Substitutions in a nanobody against a Pseudomonadota transcriptional regulator

The target is a transcriptional regulator from Pseudomonadota, possibly a single domain of it: MQIKPIRTVADNEAALKRIEQLFDAEPNTLEGDELEVLLTLVSAFEDAHFPIEAPDPIAAIQFRMEQ

The starting nanobody (VHH), numbered sequentially along the chain: QVQLVESGGGLVQAGGSLRLSCAASGRTSSIRAVGWFRQAQGKEREFVATILFIISFTYYTNSVKGRFTISRDDATNTVYLQMNSLKPEDTAIYYCAADSSKSYYGFSSEEYYDYWGQGTQVTVSS

A model of the two together, with the target as the first chain:
């Protein structure tokens, strides 16, 4: 089984389409294993995806305190 | 332990809309997915839709795709099923169900879900 990283929004969209195809996969099958891997990779991608212009909560608190 | 309570069912004319609610309480932080199932009189209970909590993903059975929308509000631990363009064949008892403990994924299967609500009746008149 070849593992491919998710680096871009397009990679993630392709992973989501594959998850939809595998939605009914049985556990302990090649398809079920692929589903589990894809869910893990998409979860990591979504967790790492921050708005660039969102303020850091700690930095925002520190700035307000220094005023 | 998780408790689920459905609400929002009722009688509506064909072409109308209803929004079902599934309020979760108890150890809700462990919920990984919430699904909606329905059972028409004399029929087997069938999958309608699911929303995953582990990723941003929703899935619908073909007969409701484009008409039903599943969503959640984490602040209130509530999952919604917005049902538009209702048809008489949508008449059923609707159940919400939650998973928190399985070692596998099977989101469209009843066996996957550990916790079930009591059901709410939806009746669509012609």
């Amino acid at each position: 089984m070849q593992i491919k990283p998710i680096r871009t929004v397009a990679d993630n969209e392709a992973a989501l389409k594959r998850i939809e195809q595998l939605f009914d996969a049985e556990p302990n099958t090649l398809e079920g294993d692929e589903l589990e891997v894809l869910l893990t990779l998409v979860s990591a991608f979504e967790d790492a995806h921050f708005p660039i212009e969102a303020p850091d909560p700690i930095a925002a608190i520190q700035f307000r305190m220094e005023q | 332990q998780v408790q689920l309570v459905e609400s929002g069912g009722g009688l509506v004319q064909a072409g109308g809309s209803l929004r079902l609610s599934c309020a979760a309480s108890g150890r809700t932080s462990s919920i990984r997915a919430v699904g909606w199932f329905r059972q028409a009189q004399g029929k087997e209970r069938e999958f309608v839709a699911t929303i995953l909590f582990i990723i941003s993903f929703t899935y619908y059975t073909n007969s409701v795709k484009g008409r039903f929308t599943i969503s959640r509000d984490d602040a209130t631990n509530t999952v919604y099923l917005q049902m538009n363009s209702l048809k008489p064949e949508d008449t059923a008892i609707y159940y919400c169900a939650a998973d928190s403990s399985k070692s596998y994924y099977g989101f469209s299967s009843e066996e996957y879900y550990d916790y079930w609500g009591q059901g709410t009746q939806v009746t669509v008149s012609s």

All structures and binding effects here are computed, so experiments might show something different.

Round 1. The binder takes L52K/S103R, and its predicted grip on the target loosens sharply. In the parent, CDR2's L52 only grazes target L39, and CDR3's S103 has no steady partner. The variant cannot be placed reliably. A charge beside a hydrophobic patch may be costly, but either substitution could be responsible.

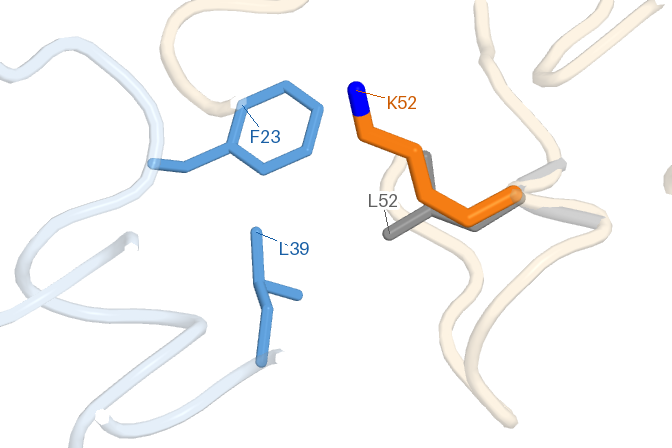
L52K overlaid on the parent's pose near target F23 and L39, with the old side chain gray, the new one orange and target residues blue. These views use one predicted model apiece and draw its polar contacts as dashes; a bond that most other predictions lack is treated as absent in the text.

Round 2. For I54T/Y105D, predicted affinity is lower than the parent's. Binder I54 rests against target L39 and makes a backbone hydrogen bond to target S43, while binder Y105 lies against target E36. The variant's position is uncertain. Threonine offers less nonpolar surface, and aspartate could repel the glutamate.

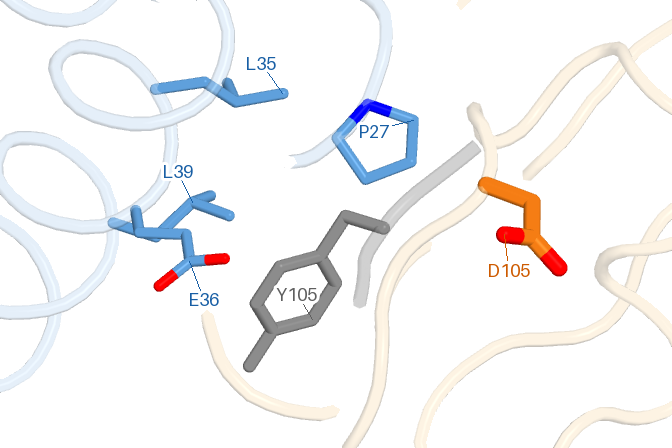
Y105D overlaid on the parent's pose, with target P27, L35, E36 and L39.

Round 3. Y105I/S108F may make the binder less potent, going by the prediction. It docks differently, with I105 touching target E36 and V37. In CDR3, S108 sat against target F23 and hydrogen-bonded to D24, whereas F108 lies by target P27 and E36. Phenylalanine has no hydroxyl for that bond, which may contribute.

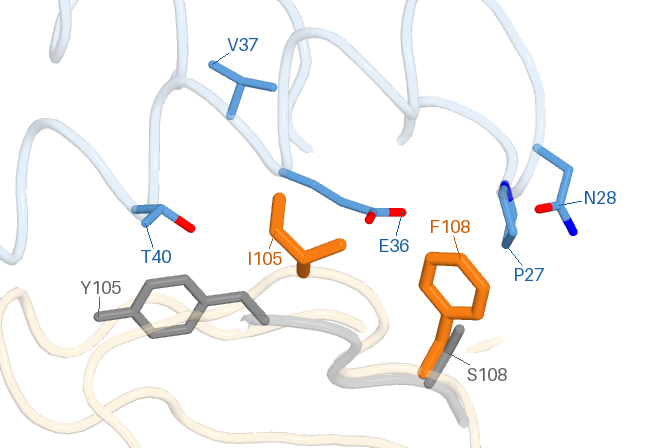
Y105I/S108F near target P27, E36 and V37, with the parent overlaid on the variant's pose.

Round 4. The F57W/F107Y variant is predicted to bind worse. In the parent, binder F57 covers target I19, E20 and F23, and binder F107 also meets target F23. Both replacements stay aromatic, yet no dependable pose emerges. Extra bulk or polarity might disturb this snug cluster.

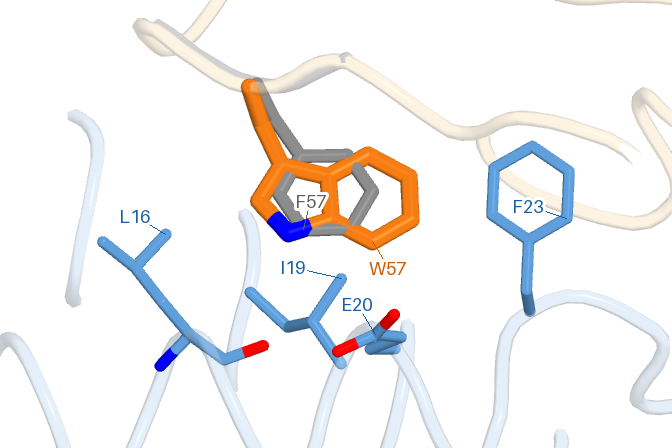
F57W overlaid on the parent's pose, with target L16, I19, E20 and F23.

Round 5. K102P/S109R tightens the modelled grip and becomes the parent. Neither CDR3 residue had a steady contact, and P102 still has none. R109, however, lies along target E26, forms a salt bridge with it and hydrogen-bonds to the backbone of target D24. A long cationic side chain suits this acidic loop, though the proline could also help by stiffening CDR3.

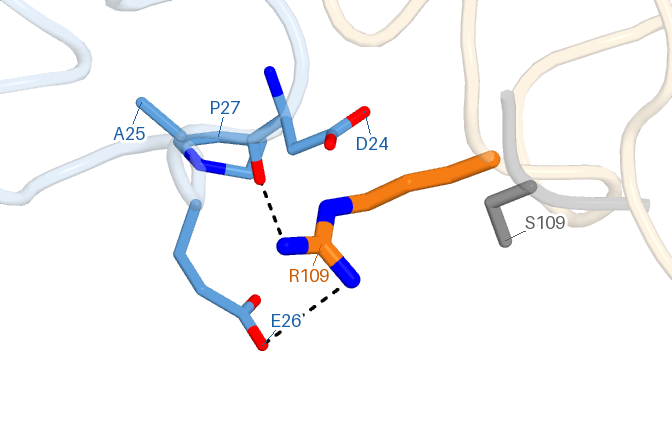
S109R beside target D24, A25, E26 and P27.

Round 6. With I54N/Y112V, computed affinity falls below the parent's. Binder position 54 is now marginal, brushing target S43 as isoleucine and S43 and E46 as asparagine. In CDR3, Y112 leaned on target P27, a contact the shorter valine loses. Binder R109 also loses its backbone bond and its packing on the acidic loop, so the tyrosine may help support it.

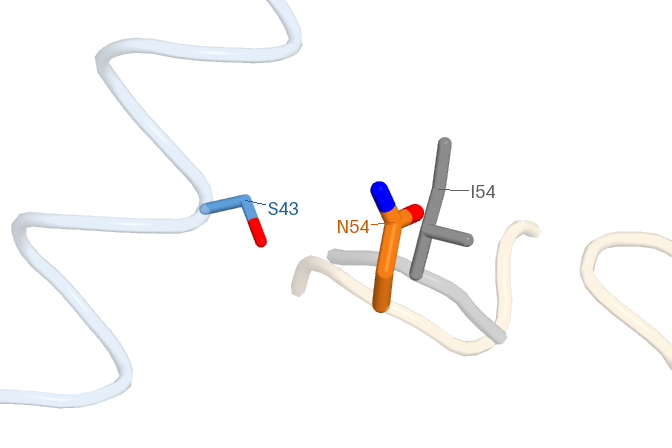
I54N beside target S43.

Round 7. S56R/F107W is expected to make the binder more potent, and both substitutions are carried forward. In CDR2, R56 keeps serine's backbone hydrogen bond to target E46, lies along E46 and F50, and bonds to the F50 backbone. W107 spans target F23 and L39, where phenylalanine reached only F23. The pose shifts, bringing binder Y104 against target E36 and L39 and moving binder Y105 to target P27. Either longer reach could explain the gain.

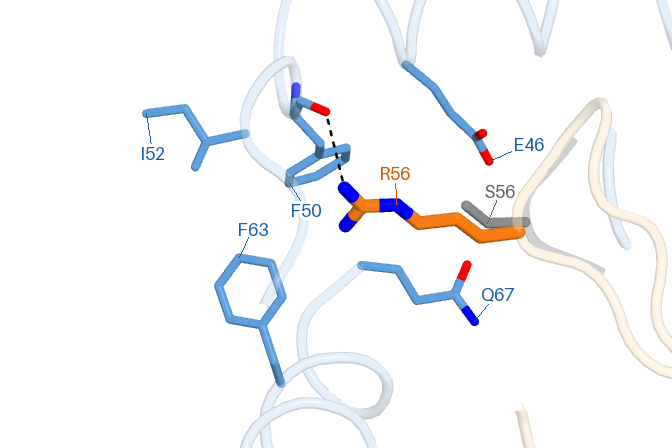
S56R near target E46 and F50, with the parent overlaid on the variant's pose.

Round 8. The Y59N/R109Y variant binds much worse in the model. CDR2's Y59 touched target E20 and F23, while N59 retains only F23. Y109 contacts target D24 and bonds to its backbone, but cannot replace the salt bridge to E26. Losing a ring and a charge together leaves the blame unresolved.

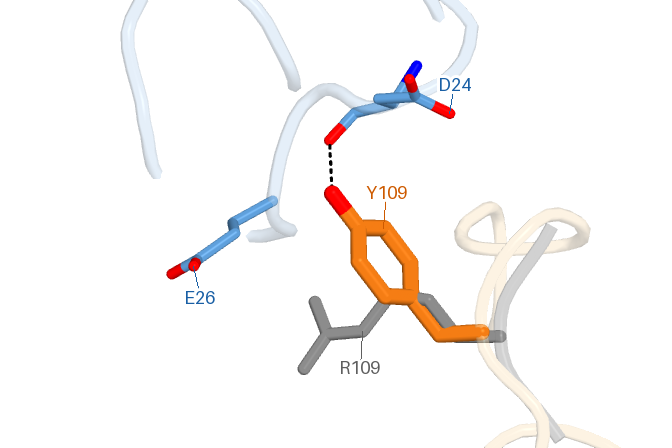
R109Y beside target D24 and E26.

Round 9. After T50P/Y59Q, the predicted grip is far looser. CDR2's P50 still touches target F23, and Q59 still touches target E20 and F23. Elsewhere, the salt bridge from framework K65 to target E20 disappears, as do contacts made by binder Y104 and S108. Proline may distort the strand, or glutamine may be a poor stand-in for a flat ring.

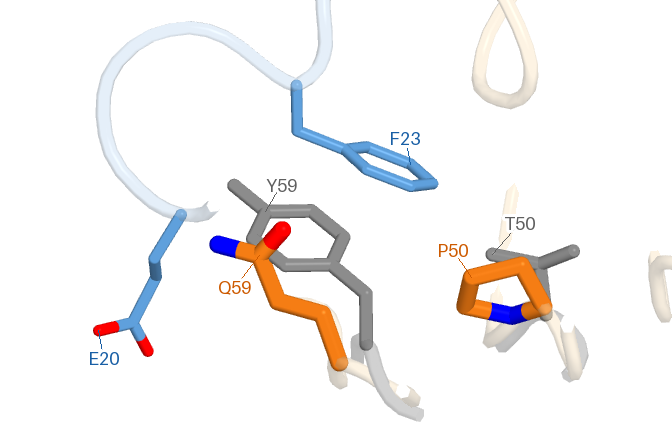
T50P/Y59Q near target E20 and F23, with the parent overlaid on the variant's pose.

Round 10. For Y59W/Y104T, predicted affinity is far below the parent's. W59 keeps tyrosine's partners, target E20 and F23, but the binder's K65 salt bridge is lost. T104 gives up the contacts with target E36 and L39. New contacts from binder I54, Y105 and Y112 apparently do not compensate.

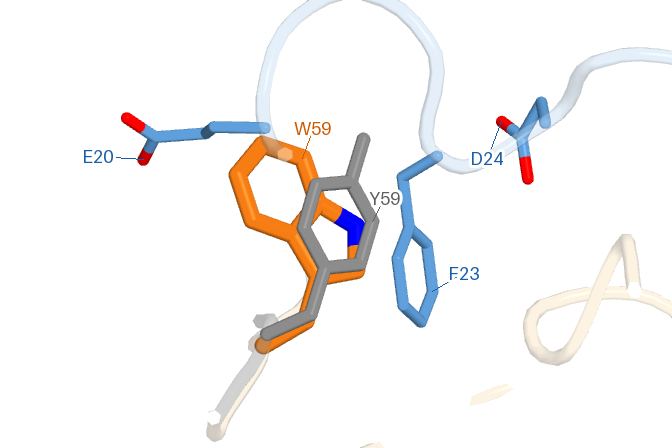
Y59W beside target E20, F23 and D24.

Round 11. W107Y/S108T should leave the binder less potent, according to the model. T108 preserves serine's contact with target F23 and hydrogen bond to D24. Y107 holds target F23 but no longer reaches L39, and binder K65 loses its salt bridge. This fits a preference for tryptophan's broader ring, though threonine's extra methyl may also matter.

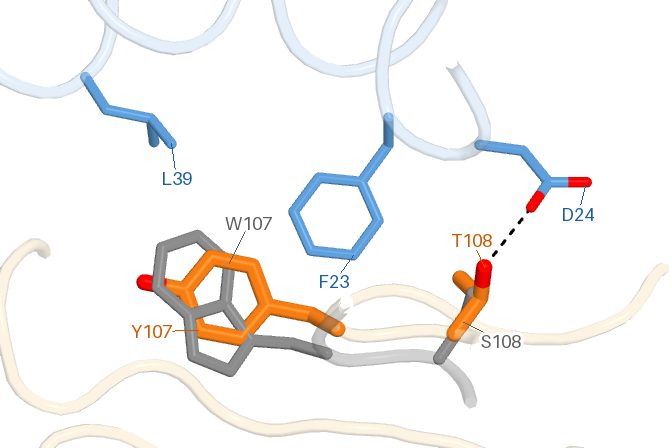
W107Y/S108T beside target F23, D24 and L39.

Round 12. The S108Y/R109G variant is predicted to bind much worse, and the model cannot settle on a placement. In the parent, these residues supply the hydrogen bond to target D24 and the salt bridge to target E26. Tyrosine may crowd a spot suited to serine, and glycine removes the charge altogether.

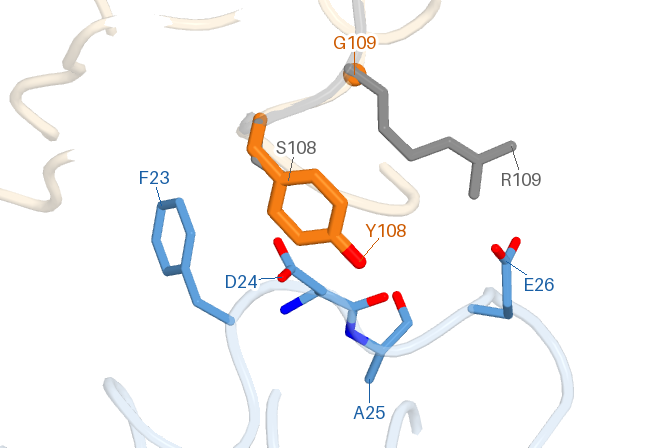
S108Y/R109G overlaid on the parent's pose, with target F23, D24, A25 and E26.

Round 13. L52S/Y104F loosens the computed grip. Binder L52 by now rests on target F23, and serine loses that contact. As the pose shifts, F104 leaves target L39 and spreads over target A25, E26, P27, G32 and E36, while binder I55 loses target E46. The broader footprint brings no net gain, perhaps because the cover on F23 matters more.

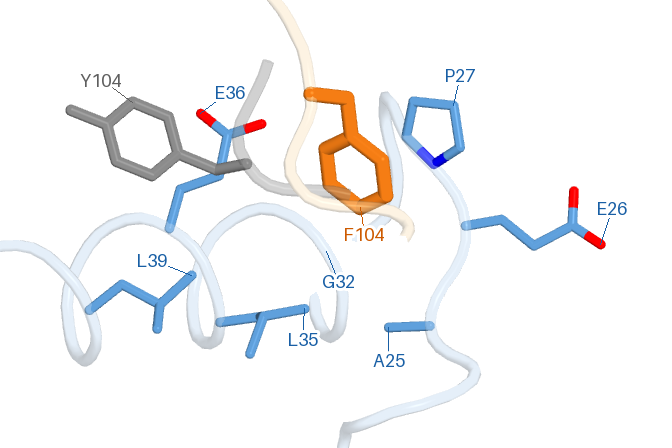
Y104F among target A25, E26, P27, G32, E36 and L39.

Round 14. With L52Y/Y59D, expected affinity drops far below the parent's, and no trustworthy pose is found. Both original side chains border target F23. Tyrosine may be too large at binder position 52, while aspartate at 59 would put a negative charge near target E20 and D24.

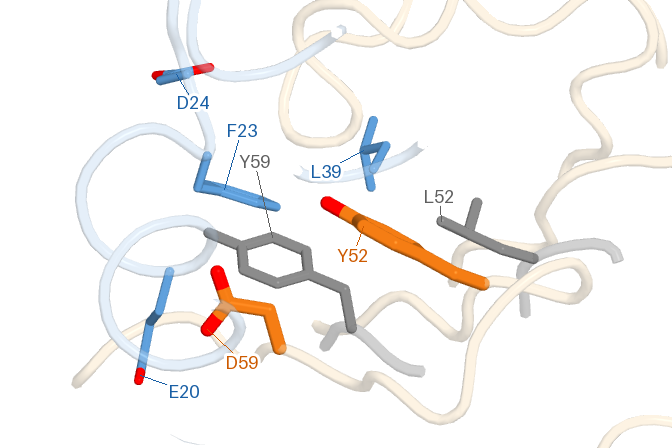
L52Y/Y59D near target E20, F23, D24 and L39.

Round 15. Y104G/Y105T is predicted to make the binder more potent and becomes the parent. G104 abandons the contacts with target E36 and L39. T105 sits against target L35 and E36, replacing tyrosine's contacts with P27 and G32 and its hydrogen bond to E36. In the shifted pose, binder Y59 hydrogen-bonds to target D24 and binder Y112 meets target P27, although the K65 salt bridge goes. A slimmer CDR3 may seat better, and neither Y104's contacts nor that bridge appears essential.

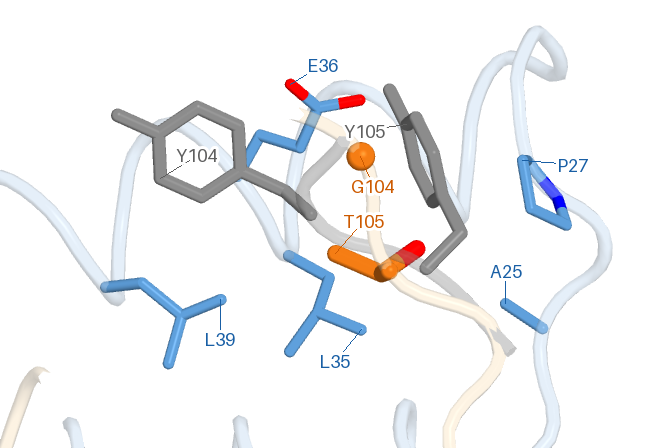
Y104G/Y105T near target P27, L35, E36 and L39, with the parent overlaid on the variant's pose.

Round 16. The L52A/G104R variant binds far worse in the prediction. A52 loses leucine's contact with target F23, and R104, like glycine, finds no steady partner. The pose shifts, separating binder I55 from target E46 and binder Y59 from target D24. A gap beside F23 or renewed bulk in CDR3 could be the cause.

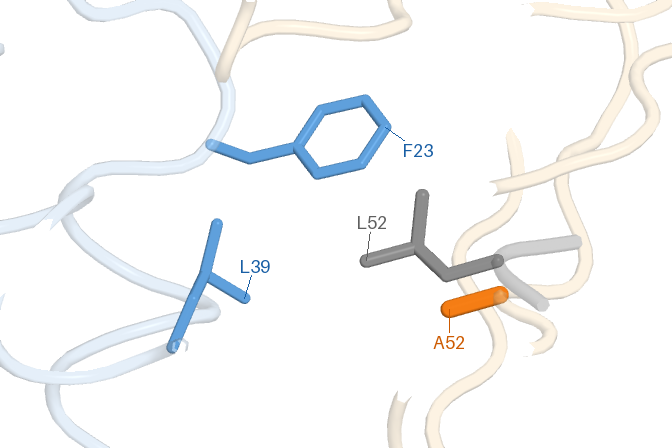
L52A beside target F23 and L39.

The best design is the round 15 variant, which carries S56R/K102P/Y104G/Y105T/F107W/S109R and is predicted, with a confidently modelled interface, to bind far better than the start: QVQLVESGGGLVQAGGSLRLSCAASGRTSSIRAVGWFRQAQGKEREFVATILFIIRFTYYTNSVKGRFTISRDDATNTVYLQMNSLKPEDTAIYYCAADSSPSGTGWSREEYYDYWGQGTQVTVSS

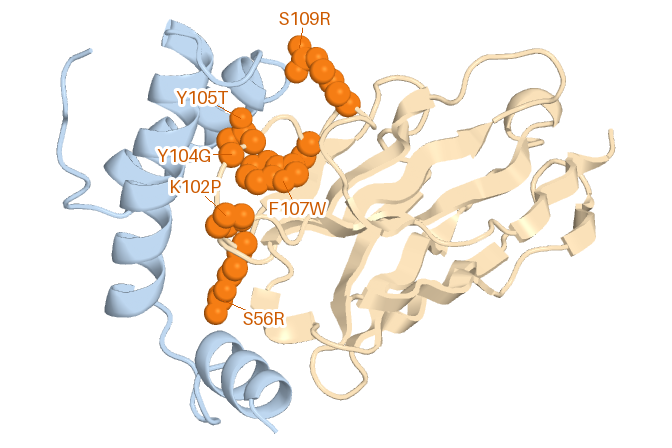
The final complex, with the target pale blue, the binder pale orange and the side chains that differ from the start shown as orange spheres.

The predictions favor a binder that covers the target's hydrophobic helical surface around F23 and L39. Binder T50, L52, F57, Y59 and W107 surround target F23, with F57 extending to L16 and I19. Binder I54, I55 and W107 cover target L39, and I55 also reaches V42, S43 and E46. The preferred side chains are a medium aliphatic one at 52, aliphatic ones at 54 and 55, phenylalanine at 57, tyrosine at 59 and tryptophan at 107.

At the acidic edges, the model favors arginines that find specific partners: binder R56 at target E46 and F50, and binder R109 at the target loop from D24 to E26. It also favors a small hydroxyl at binder 108 for target D24, a ring at 112 for target P27, and the compact G104/T105 pair near target L35 and E36.

The predictions argue against replacing binder L52 or Y59, enlarging S108, removing the charge at 109 or adding acidic residues opposite the target's own. Added positive charge is no general remedy, as rounds 1 and 16 suggest. Every substitution was tried as part of a pair, so each single-position preference remains an inference.